Researcher: A leucine on a short, greasy helix, with arginines nearby, marks this site on pyridoxamine 5'-phosphate oxidase from Cellulomonas.

The target is: MSAAGGARLTSQRVWTTLARQSFLVVAMVNRRGEGRSVGVSPAVDGDTVWFAAHGTDWKVDHLRHQPEVSLTVPVRRGGVLALVAPIPPATITCRATAEVLPVDRAPATVRRRLLMGQDVEKAVAAGTVMVRLTPHGDFVTYGVGVPLRTMLDTERARGRVPVARG

The starting minibinder is: SPLKGYASVNLADEPESFLEFDKEFEPILEAAFEEAARNGGRLSAASRRKYRAQLKAVMKRMLAYYKKNDAEAYRFFSLLYKKHLQ

Here is the predicted structure of the unmutated complex.
């Protein structure tokens, strides 16, 4: 991080950016030491990131036994120009601890976003569970907090801020 | 919203000049999406050429502006122009 630019990227700014994304990747290591990953639709509440899953999904079974994961959040840049001149996404990465929870343990805002209008009783009957991801350590970023013109300069485009908001 | 999947959440980091050019790109793409929606999700070859020409014109003005005013932006957007629009 450059001294001139680093003071402007904050943990709050990264959380705000993350909260607007509709997709992230959860990276896991299975019992045989093999990398596995899945894309999920997140909802942010406070300092936690949630997604819904079927309770019988392999990823849910995995997270019950190995809850330490890595998250990668692609962040779109470039406004409408990106529709015709694609720009590689910015990224936010961090570690997180997962917890599998019943649907009724999720905040109302999370349920509203993730259940898409389906009520709680129907979601439970369909086998839905919630996964709460609690990020920890640092967010490591690329292309967040810098203008587009800077993204070709990987040293200036990188950032690191604590997950915890000070 | 037709722009929800394409909007940049990091717009506060861009100079006003980029935001002004983004406003010029927007109506061209809206027209192209609306025409495609009326035609089963497709644009004719002639329409694709028309909208591409309009996008290139805005891009060339943006490049001319940055050539005078921001050499780093000029270099960045020149690469995008060469790769995707030229």

Modeller: Every structure and outcome here is computed rather than measured, so treat effects on binding as plausible estimates.

Researcher: The first trial changes binder methionine 59 to phenylalanine and leucine 79 to isoleucine. What happens?

Modeller: Predicted binding is improved, and this becomes the incumbent, the design that later substitutions build on. Phe59, in helix 3, keeps methionine's contact with target Leu81 and adds Ala85. Ile79, in helix 4, rests against target Leu152, which leucine only grazes. Both extend nonpolar contact, but their contributions cannot be separated.

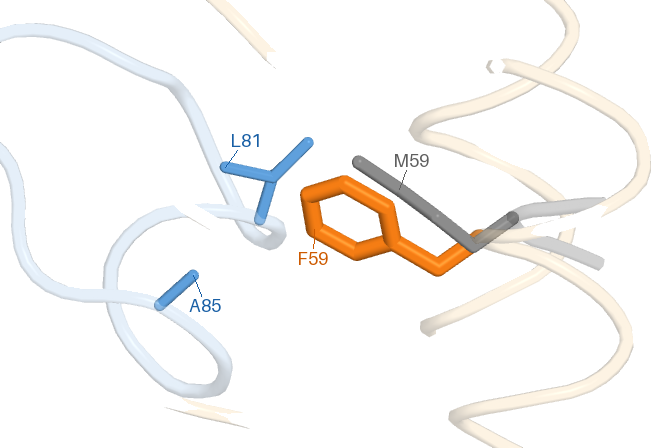
Methionine 59 to phenylalanine beside target Leu81 and Ala85, with the old side chain gray, the new one orange and target residues blue. Throughout, dashed lines are the polar contacts of just the one model drawn; a bond that most other predictions lack is treated as absent in the text.

Researcher: What about leucine 80 to isoleucine, in helix 4?

Modeller: That is a predicted loss, so leucine stays. Either side chain meets target Ile87, but binder Asp22 loses contacts along target Gly79 to Leu81. Branching nearer the backbone may shift how the binder sits.

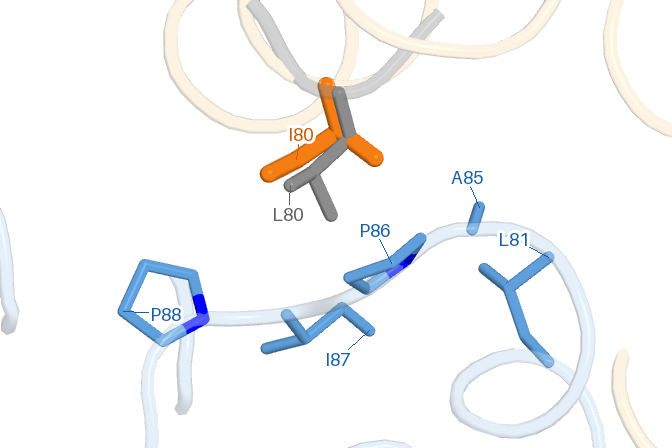
Leucine 80 to isoleucine, near target Ala85, Pro86 and Ile87.

Researcher: And phenylalanine 76 to histidine, a turn away?

Modeller: Predicted binding is reduced. Histidine keeps the contacts with target Leu148, Arg149 and Leu152 and adds a hydrogen bond to the Leu148 backbone, while binder Ile79 loses target Leu152. These leucines probably prefer the greasier ring.

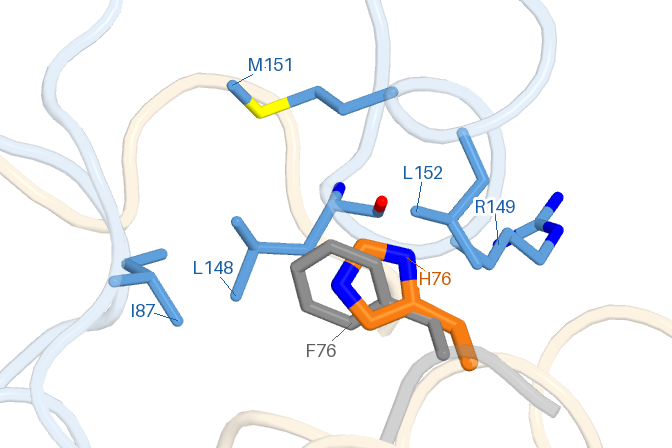
Phenylalanine 76 to histidine, among target Leu148, Arg149 and Leu152.

Researcher: How does phenylalanine 25 to asparagine fare, in helix 2?

Modeller: It brings a large predicted loss. Phe25 lies against target Leu81 and Val84, whereas the variant cannot be placed reliably on the target. A small polar amide presumably cannot replace that hydrophobic cover.

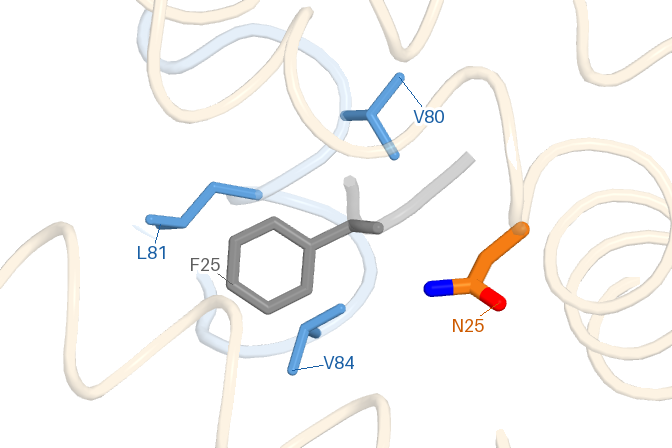
Phenylalanine 25 to asparagine, overlaid on the incumbent's pose beside target Val80, Leu81 and Val84.

Researcher: Isoleucine 79 to tyrosine?

Modeller: Predicted binding is essentially unchanged, and Ile79 stays. Tyrosine gives up target Leu152 and finds no stable partner, suggesting that this particular contact is dispensable.

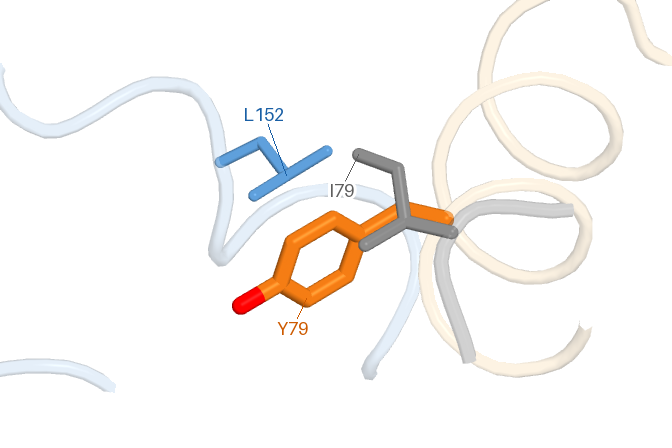
Isoleucine 79 to tyrosine, with target Leu152.

Researcher: Suppose a trial combines tyrosine 6 to histidine, leucine 29 to tryptophan and histidine 84 to methionine.

Modeller: Together they reduce predicted binding. His6, in helix 1, trades target Arg76 for Val80 and Leu83. Trp29, in helix 2, adds target Val80 to Leu83 and Val84. In helix 4, Met84 only brushes target Ala85 and Pro86, losing histidine's hydrogen bond to the Pro86 backbone. That may matter, but no substitution is isolated.

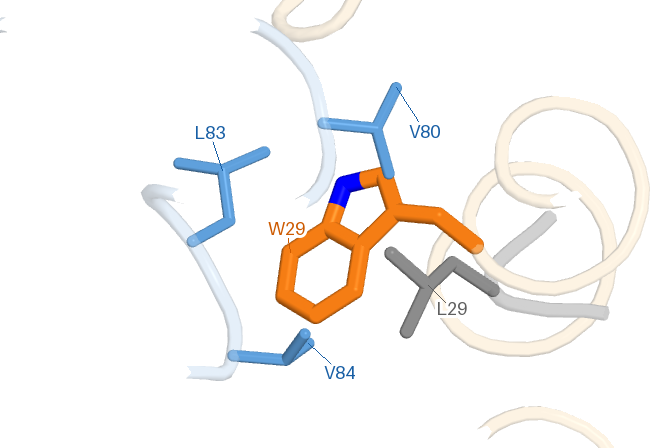
Leucine 29 to tryptophan, beside target Val80, Leu83 and Val84.

Researcher: What does glutamate 72 to aspartate do, in helix 4?

Modeller: It leaves predicted binding about level, so the incumbent stands. The shorter acid still touches target Arg149. It loses the salt bridge to target Arg156 but also escapes the like charge of Asp153, and these effects may offset each other.

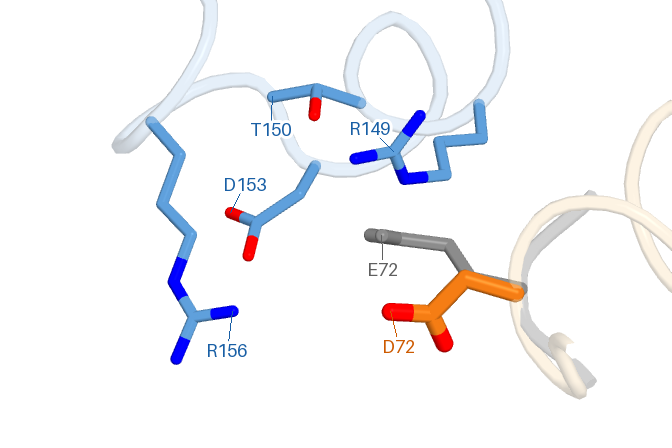
Glutamate 72 to aspartate, near target Arg149, Asp153 and Arg156.

Researcher: And alanine 12 to glutamate, in the loop after helix 1?

Modeller: A predicted gain, and Glu12 joins the incumbent. Alanine has no lasting contact, whereas glutamate forms a salt bridge with target Arg20. Binder Asn10 also gains hydrogen bonds with target Arg76 and Arg77. An added negative charge appears to suit this basic patch.

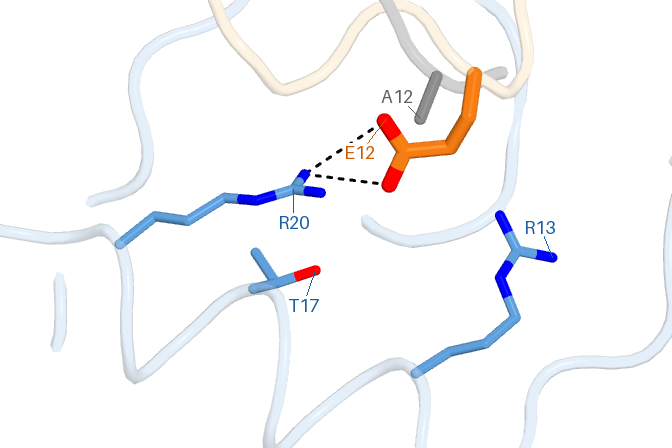
Alanine 12 to glutamate, with target Arg13, Thr17 and Arg20.

Researcher: How about asparagine 10 to threonine, glutamate 12 to histidine and arginine 75 to tyrosine?

Modeller: Predicted binding is reduced. Both loop positions lose target Arg20: Thr10 lies along target Arg76 to Gly79, and the backbone of His12 bonds to target Arg77. Tyr75, in helix 4, firms up a marginal contact with target Leu152. The missing salt bridge is a plausible cause, though the substitutions come together.

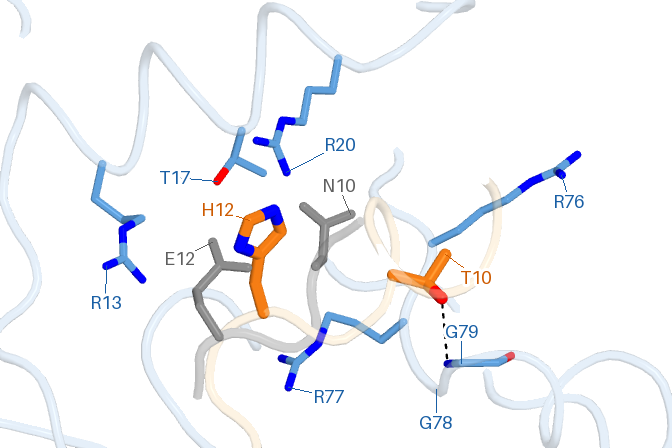
Asparagine 10 to threonine and glutamate 12 to histidine, near target Arg20 and Arg76 through Gly79.

Researcher: Glutamate 14 to glutamine, with glutamate 72 to alanine?

Modeller: The pair gives a predicted loss. In the loop, Gln14 keeps the hydrogen bond to target Leu148's backbone but loses Pro147 and the Arg77 salt bridge. Ala72 still touches target Arg149 but cannot bridge to it or to Arg156. Removing both acids probably weakens the charge match.

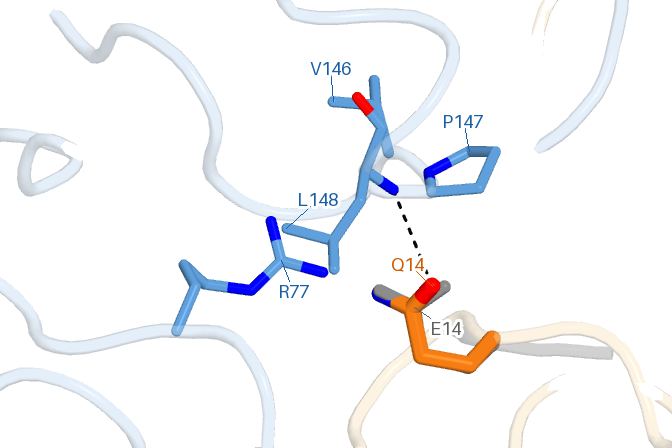
Glutamate 14 to glutamine, beside target Arg77, Pro147 and Leu148.

Researcher: What comes of phenylalanine 77 to isoleucine, in helix 4?

Modeller: Reduced predicted binding. The ring spans target Leu81 and Leu148, while isoleucine only skims Leu81. It seems too short to join the two patches, and new contacts elsewhere do not compensate.

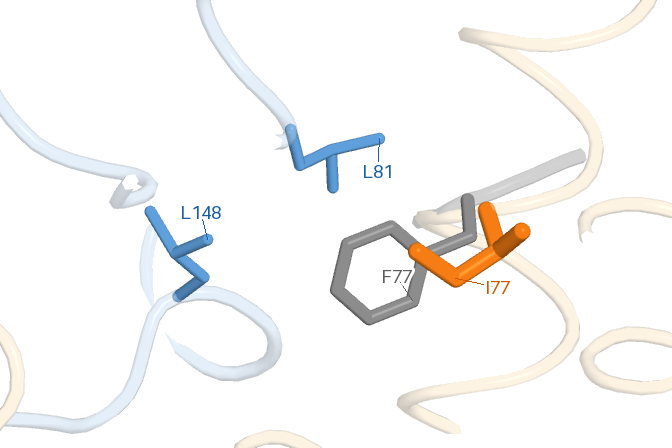
Phenylalanine 77 to isoleucine, with target Leu81 and Leu148.

Researcher: And glutamate 72 to methionine?

Modeller: Predicted binding is about the same, and Glu72 remains. Methionine lies against target Arg149 without either salt bridge. Charge here therefore looks optional, which hints that the earlier paired loss owes more to binder position 14, although alanine is also smaller than methionine.

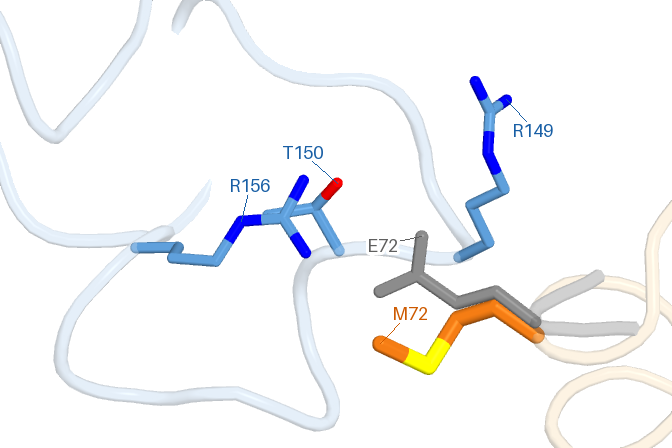
Glutamate 72 to methionine, near target Arg149, Thr150 and Arg156.

Researcher: What about serine 8 to glutamine, aspartate 22 to isoleucine and alanine 73 to serine?

Modeller: Predicted binding is improved, and all three enter the incumbent. In helix 2, Ile22 replaces hydrogen bonds to the backbone of target Val80 and Leu81 with nonpolar contact to both. Binder position 8 has no consistent partner either way, and Ser73 loosens contact with target Arg149. A hydrophobic fit at Ile22 is a tempting explanation, but it is not tested alone.

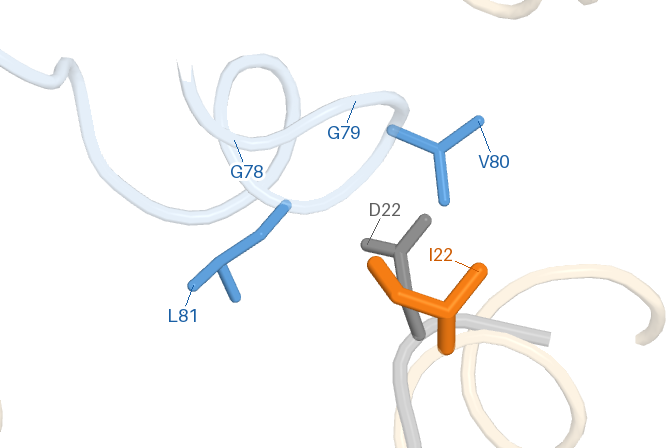
Aspartate 22 to isoleucine, beside target Gly78 through Leu81.

Researcher: Phenylalanine 18 to aspartate, with phenylalanine 59 to methionine?

Modeller: The predicted loss is large. Phe18, in helix 2, covers target Gly78, Leu81 and Leu148, while aspartate hardly reaches Leu148. Met59 also loses target Leu81 and just grazes Val84. Removing two rings and placing a charge by these leucines probably undermines the hydrophobic core of the interface.

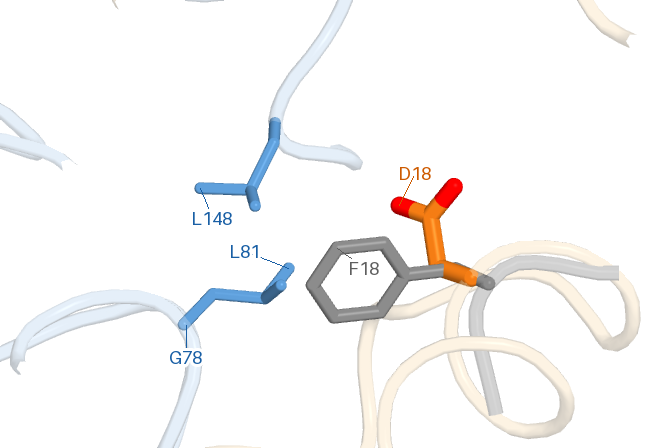
Phenylalanine 18 to aspartate, among target Gly78, Leu81 and Leu148.

Researcher: And isoleucine 22 to glutamine, with arginine 75 to glutamate?

Modeller: Predicted binding holds roughly steady, and neither is kept. Gln22 loses target Leu81 but still touches Val80 and hydrogen-bonds to its backbone. Glu75 settles against target Leu152, which arginine scarcely meets. Binder position 22 apparently need not be hydrophobic, unless Glu75 masks a cost.

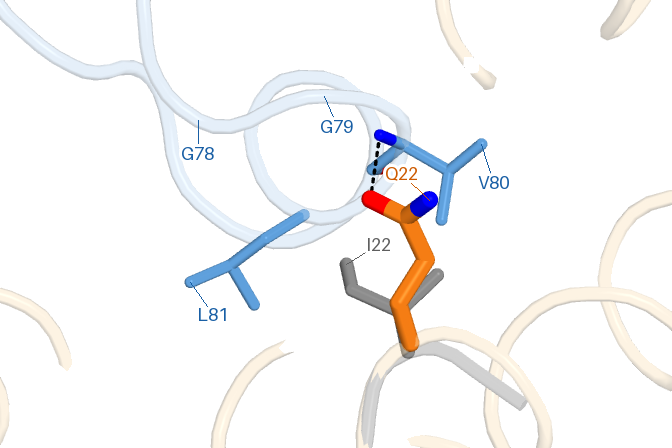
Isoleucine 22 to glutamine, beside target Gly78 through Leu81.

Researcher: Which design ranks highest overall?

Modeller: The incumbent with Gln8, Glu12, Ile22, Phe59, Ser73 and Ile79, which shows a large predicted gain over the start and a confidently modelled interface.

Its sequence is: SPLKGYAQVNLEDEPESFLEFIKEFEPILEAAFEEAARNGGRLSAASRRKYRAQLKAVFKRMLAYYKKNDAESYRFFSILYKKHLQ

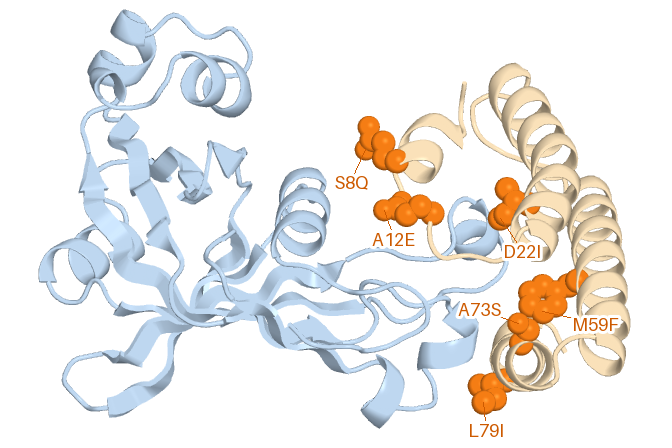
The final complex, with the target pale blue, the binder pale orange and side chains that differ from the start as orange spheres.

Researcher: What does this target want from a binder?

Modeller: The predictions favor phenylalanines at binder positions 18, 25, 59, 76 and 77, covering target Leu81, Val84, Leu148 and Leu152, with the most direct evidence at 25, 76 and 77. Beside that core, they favor loop acids, Glu12 facing target Arg20 and probably Glu14 facing target Arg77, and leucine over isoleucine at binder position 80. Binder positions 72 and 79, and perhaps 22, are more tolerant. The predictions argue against shrinking the rings, making them polar or neutralizing the loop acids, even when a new hydrogen bond appears in exchange.